Biochemist: The target is a DUF2922 domain-containing protein from Lactobacillales.

Target sequence: MKKLQMIFKNGTGKKVTLTQRDCRDDLTAETVREVMAGVANLALIEKKGIAQYVEPVSAHYVETITTDLF

Starting minibinder: GPLELSGELTIEEIAALLPPDIVEEVRRMSYAERDRAVAEALEIAKKPKNRRMIRKHFEAAIKGIVSPAGRKHLRVIALLLRRYAKPKPANQ

Computed backbone of the complex, before any changes:
């Protein structure tokens, strides 16, 4: 299973992560940046008055591989 | 709970705040259909007036209030959030 982790800075400059589990595997960097900018511009989520997904920083595919030994 | 929002939130958790029928519509789109719809949604979201309306209706929706006029704005959110999801199979 591959997930996409999108890293933003929040309104105080601290990093926060937005995760898409079971992510499509054909995304380009440009497509991801474009949607992250859209999410940031919408400013949908605040916690205690601090906007969460404010400035896109990076995005990563993460794949977890489990191999049973017995 | 909602107090556990430490900055590691999943898209699925945010999408759960939207009307289920809108989320399902987007989840059933092919990649090509969704990519086209997302391009339109991004153009809508570029205008500050549209962003304000989208935020207003999202804030109402998380309180359980969804007006007919608000549904188109919530669809923009659903499209951006579910852009990355694999399409849902018809029988699941």
């Amino acid at each position: 299973m591959k997930k996409l982790q999108m890293i933003f800075k929040n309104g105080t400059g601290k990093k926060v992560t937005l995760t898409q589990r079971d992510c499509r595997d054909d995304l380009t960097a440009e497509t991801v940046r474009e949607v992250m900018a859209g999410v940031a511009n919408l400013a949908l989520i605040e916690k205690k008055g601090i906007a969460q997904y404010v400035e896109p920083v990076s995005a990563h595919y993460v794949e977890t591989i489990t191999t049973d030994l017995f | 709970g909602p107090l556990e929002l430490s900055g590691e939130l999943t898209i699925e958790e945010i999408a759960a705040l939207l009307p289920p029928d809108i989320v399902e519509e987007v989840r059933r789109m092919s990649y090509a259909e969704r990519d086209r719809a997302v391009a339109e949604a991004l153009e809508i979201a570029k205008k500050p007036k549209n962003r304000r309306m989208i935020r207003k209706h999202f804030e109402a929706a998380i309180k359980g209030i969804v007006s007919p006029a608000g549904r188109k704005h919530l669809r923009v959110i659903a499209l951006l959030l579910r852009r990355y999801a694999k399409p849902k199979p018809a029988n699941q």

Structural biologist: However plausible, all structures and binding effects here are computed, not measured.

Biochemist: The first step is A85V, at a binder loop alanine that grazes target Q20 and R24. Is the prediction beneficial, detrimental, or neutral?

Structural biologist: Neutral. Valine only brushes target Q20 and D22, apparently burying little extra surface. The starting design remains the parent, the one we build on.

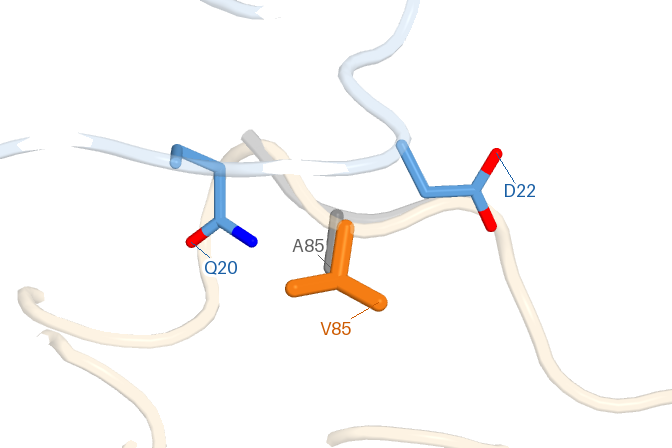
A85V near target Q20 and D22, with the old side chain gray, the new one orange and target residues blue. The close-ups each come from a single predicted structure, whose polar contacts are dashed; a bond that most other predictions lack is treated as absent in the text.

Biochemist: Binder I54 rests on target L42 from a helix. Would I54D be expected to outcompete the parent?

Structural biologist: No, plausibly it would lose. The variant cannot be placed reliably, so its contacts are unknown, but a carboxylate probably suits leucine poorly.

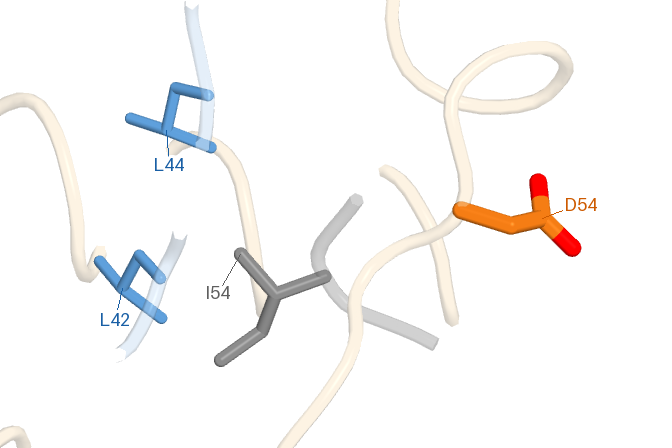
I54D, overlaid on the parent's pose, with target L42 and L44.

Biochemist: Binder loop residue Y84 nestles among target L4, M6, Q20, C23, L27, V32 and V35, hydrogen-bonding to the backbones of R24 and V32. Should Y84F raise or lower predicted binding?

Structural biologist: Raise it greatly, so this becomes the parent. Phenylalanine loses the bond to target V32 and the C23 contact, keeping the rest. In this largely nonpolar pocket, burying a hydroxyl may cost more than its hydrogen bond repays.

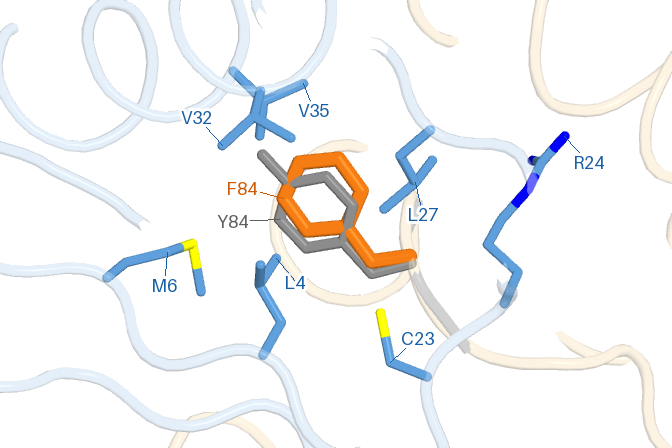
Y84F among target L4, M6, L27, V32 and V35.

Biochemist: E4, in the binder's first helix, lies against target K47. What does E4L do?

Structural biologist: Nothing notable; predicted binding holds steady, and the parent stays. Leucine finds no lasting partner, suggesting a peripheral position, although binder L9 now meets target Y53.

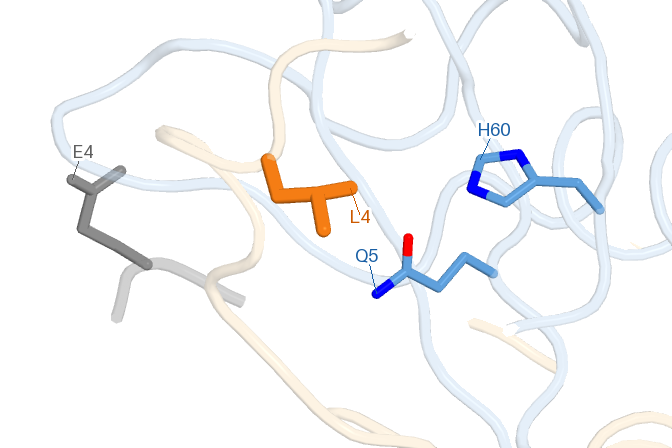
E4L with target Q5 and H60, the parent overlaid on the new pose.

Biochemist: Helical binder residue Y31 leans on target R24. So if I introduce Y31W, does modelled binding go down?

Structural biologist: Yes, it drops. Tryptophan still meets R24, but despite gains elsewhere, salt bridges from binder D35 to target R24 and binder E12 to target R21 disappear. The larger ring may unsettle this charged patch.

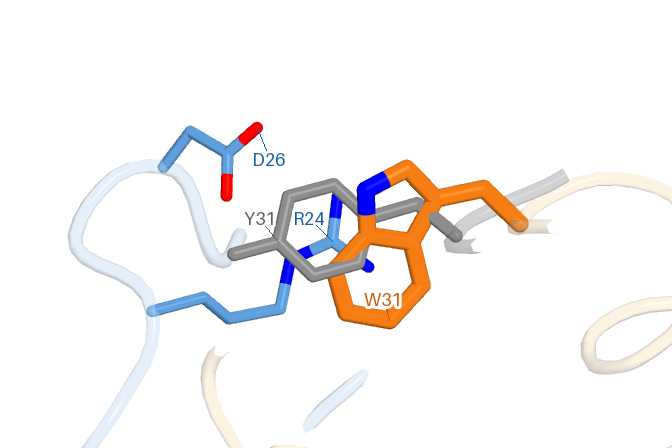
Y31W beside target R24 and D26.

Biochemist: Binder loop residue R83 touches target V35 and has a backbone hydrogen bond with target R24, despite their like charges. Does R83E leave binding unchanged?

Structural biologist: No, predicted binding goes down. Glutamate keeps those contacts and adds a salt bridge with R24, so local contacts don't explain it. Binder E12 loses its bridge to target R21, which may or may not matter.

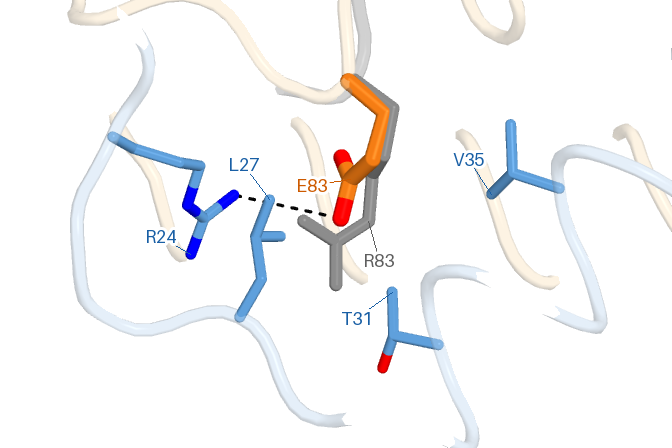
R83E with target R24, L27, T31 and V35.

Biochemist: Binder A85 now skims target Q20, D22 and R24. Which label fits A85S: beneficial, detrimental, or neutral?

Structural biologist: Detrimental, by prediction. Serine skims the same residues. Binder K86 gains a backbone bond to target D22 while binder E12 again loses its bridge, leaving no clear cause.

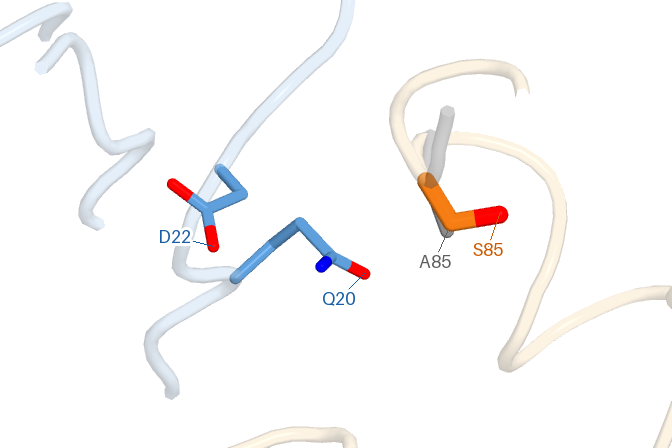
A85S near target Q20 and D22.

Biochemist: From its helix, binder R55 hydrogen-bonds to the backbone of target N41 and L42 and lies against L42 and A43. Would R55A outcompete the parent?

Structural biologist: No, it is predicted to lose. Alanine merely grazes target L44, and binder E12 and R83 each lose a polar contact. Arginine's reach and hydrogen-bond donors probably secure the end of that target helix.

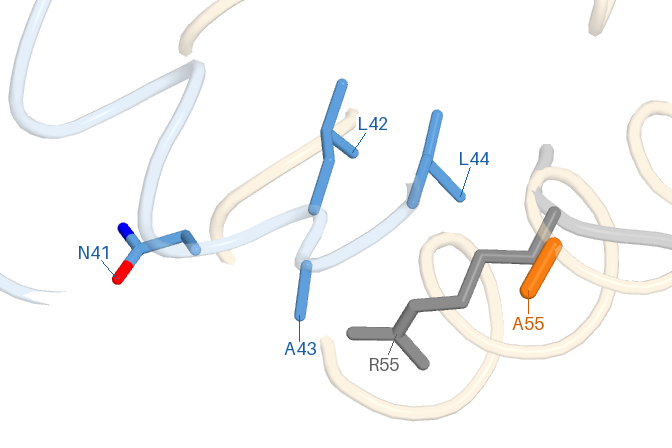
R55A with target N41, L42, A43 and L44.

Biochemist: Helical binder residue I11 contacts target M6, L18 and Q20, and pairs its backbone with target T19. Would I11S be expected to raise or lower binding?

Structural biologist: Raise it, most likely, and the change joins Y84F in the parent. Serine keeps only the backbone bond, while binder T10 gains contact with target T19. A smaller side chain may let this segment settle more comfortably against the target strand.

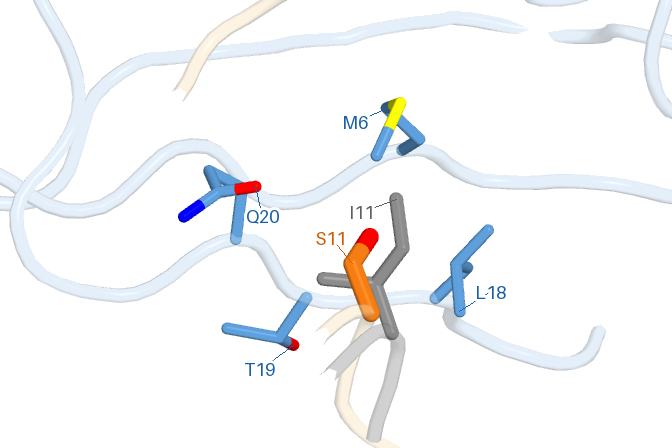
I11S beside target M6, L18, T19 and Q20.

Biochemist: Binder L80 sits helix to helix against target G38 and L42. What does L80D do?

Structural biologist: It sharply weakens predicted binding. Aspartate retains L42 but loses G38, and polar links to target R21, R24 and N41 go too. Leucine probably fills the space glycine leaves, where a shorter, charged group is costly to bury.

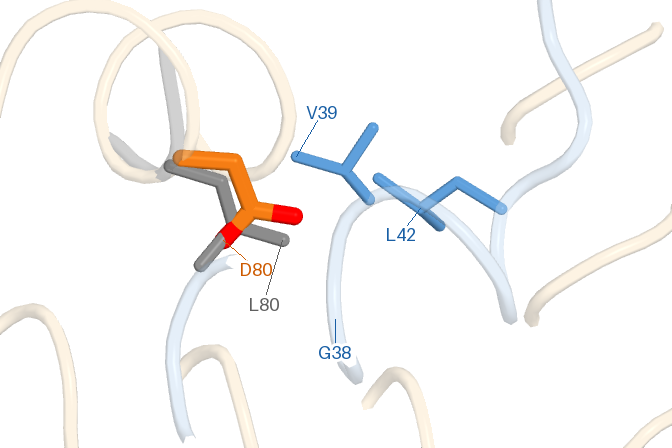
L80D facing target G38, V39 and L42.

Biochemist: In this parent, binder E4 has no persistent target contact. If I introduce E4L here, does predicted binding go down?

Structural biologist: No, it holds steady. Leucine reaches target K47, but that contact seems to add little, so the parent stands.

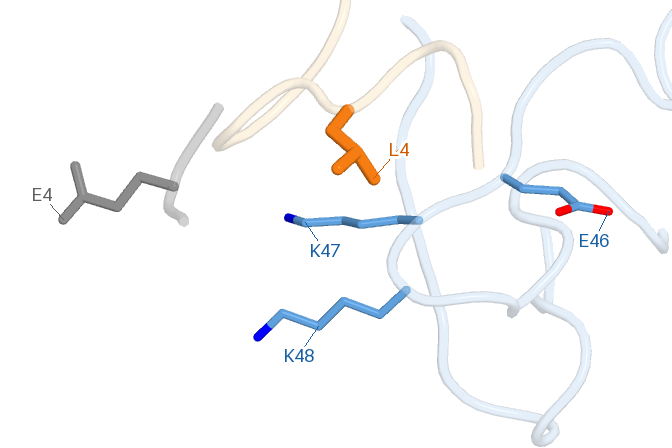
E4L with target E46, K47 and K48, the parent overlaid on the new pose.

Biochemist: Binder strand residue L9 pairs its backbone with target T17 and T19. Does L9V leave binding unchanged?

Structural biologist: Yes, essentially unchanged in the prediction, so leucine stays. Valine keeps only the T19 bond. Binder E8 gains a salt bridge to target K3 as binder E12 loses its own, perhaps an even trade.

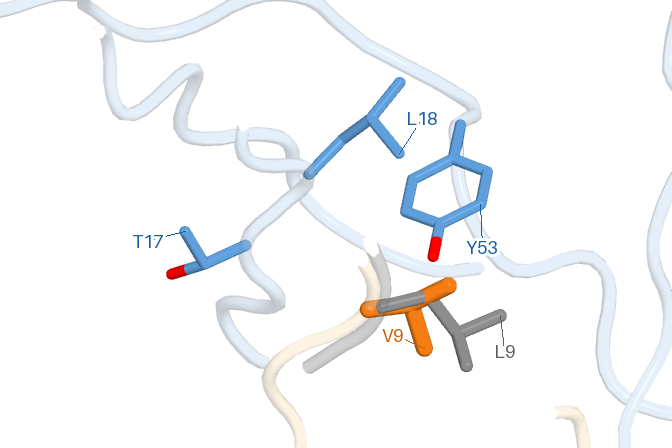
L9V near target T17, L18 and Y53.

Biochemist: At that same backbone-paired leucine, choose a label for L9Q: beneficial, detrimental, or neutral.

Structural biologist: Predicted neutral, and not carried forward. Glutamine keeps the bond to target T19, loses T17, and both touches and hydrogen-bonds to target Y53. This position seems to work mainly through its backbone.

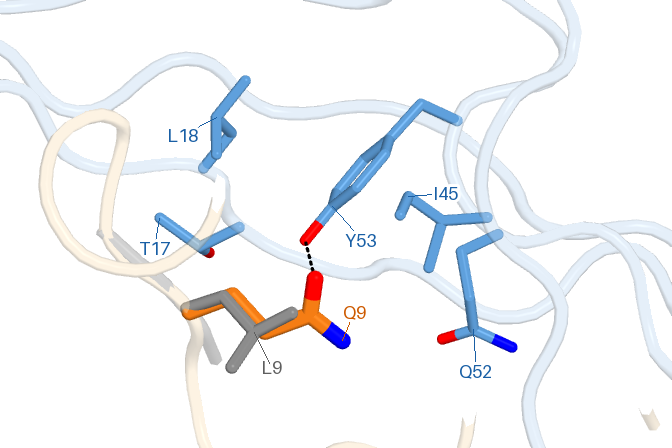
L9Q with target T17, L18, I45, Q52 and Y53.

Biochemist: Helical binder residue I77 meets target L44. Would I77K outcompete the parent?

Structural biologist: No, it is expected to lose badly. No dependable bound arrangement emerges, so I can only infer that a charge is unwelcome against this leucine.

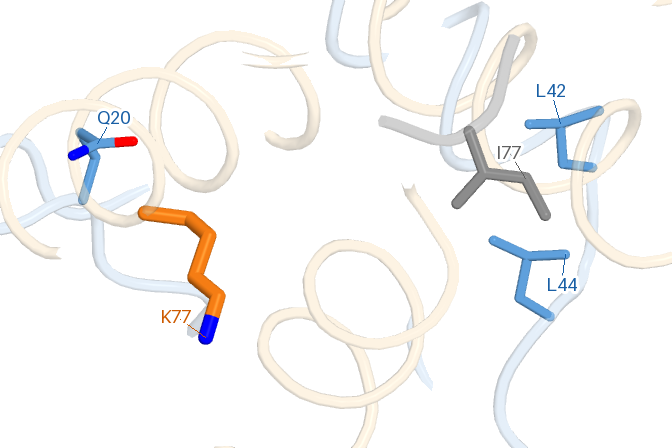
I77K, overlaid on the parent's pose, with target Q20, L42 and L44.

Biochemist: And would I77R, at that same contact with target L44, raise or lower predicted binding?

Structural biologist: Lower it greatly, most likely. The placement is again uncertain. Both lysine and arginine have long aliphatic stems, but apparently neither replaces a compact, wholly nonpolar side chain.

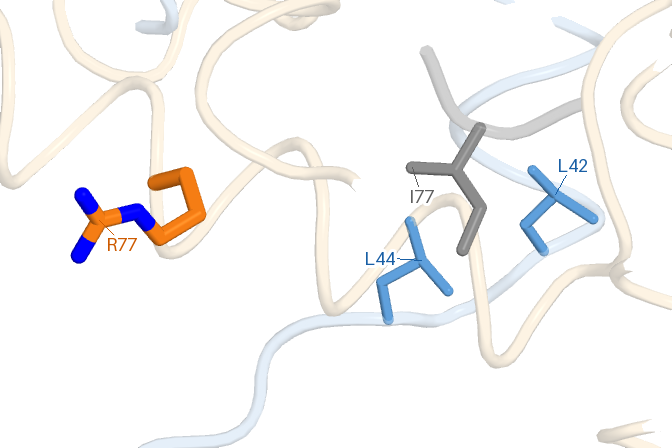
I77R, overlaid on the parent's pose, with target L42 and L44.

Biochemist: On the same binder helix, L81 only brushes target Q20. What does L81N do?

Structural biologist: It weakens modelled binding severely. Asparagine still brushes Q20, but binder E8, L9 and T10 lose contacts with target T17 and T19. Leucine may support the binder's own fold and so position that strand; asparagine is polar and a poorer helix former.

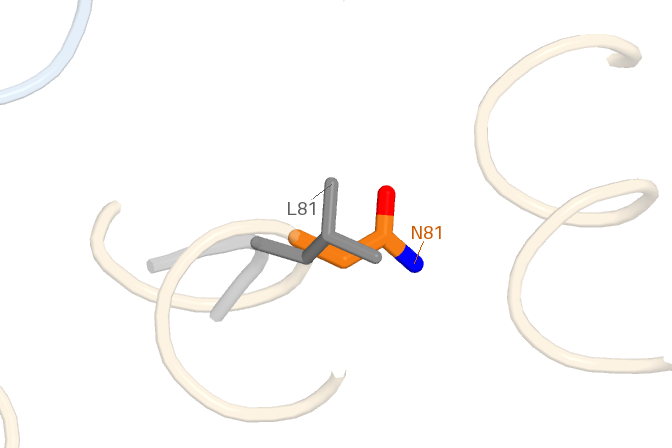
L81N, with no target residue near enough to be drawn.

Biochemist: Binder S11 holds target T19 backbone to backbone. If I introduce S11W, does predicted binding go down?

Structural biologist: Yes, it drops steeply. Tryptophan keeps that bond and reaches target M6, L18, Q20 and V39, but binder T10 loses target T19 and R21, and binder E12 loses its bridge. With serine ahead of isoleucine too, bulk here probably displaces the neighbors.

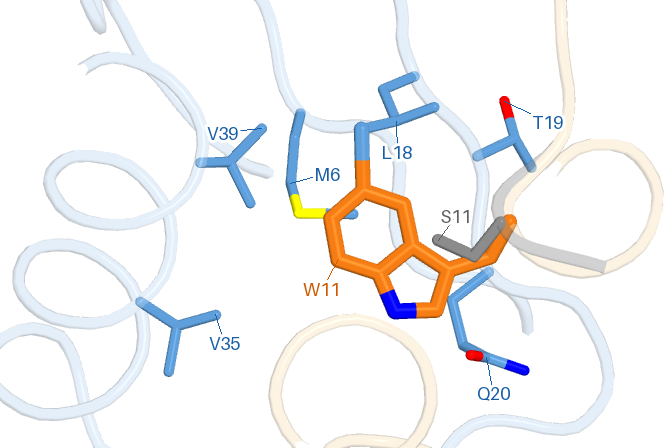
S11W among target M6, L18, T19, Q20 and V39.

Biochemist: L3, in the binder's first helix, grazes target K48. Does L3M leave expected binding unchanged?

Structural biologist: Yes, unchanged. Methionine only skims target I45 and E46, probably too lightly to matter. Binder E12 loses its bridge here too, so that loss alone is a weak explanation for the earlier drops.

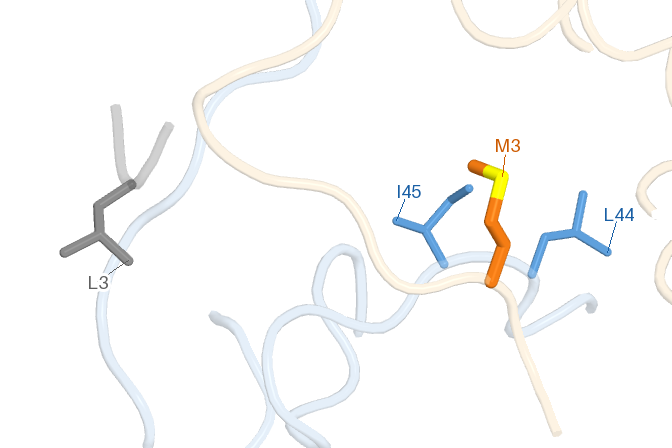
L3M with target L44 and I45, the parent overlaid on the new pose.

Biochemist: Which design is best overall?

Structural biologist: I11S+Y84F, predicted to bind far better than the start, with a confidently modelled interface.

Final sequence: GPLELSGELTSEEIAALLPPDIVEEVRRMSYAERDRAVAEALEIAKKPKNRRMIRKHFEAAIKGIVSPAGRKHLRVIALLLRRFAKPKPANQ

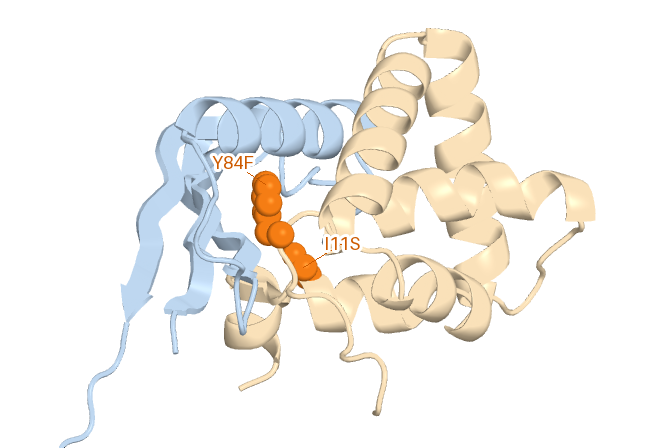
The final complex, with the target pale blue, the binder pale orange and the I11S+Y84F side chains as orange spheres.

Biochemist: So what does this target want from a binder?

Structural biologist: The predictions favor nonpolar anchors: binder F84 in the pocket around target L4, M6, L27, V32 and V35, and binder I54, I77 and L80 over target G38, L42 and L44. They also favor backbone pairing with target T17 and T19, with a small residue at binder position 11. Around these, the binder does best keeping R55 for the target backbone, Y31 and R83 beside target R24, A85 in the loop, and L81, probably for internal support. Binder positions 3, 4 and 9 tolerate the changes tried.

They disfavor charges on the hydrophobic patch, a hydroxyl on the ring at binder position 84, and bulk at 11. Even an added salt bridge or extra contacts need not improve predicted binding.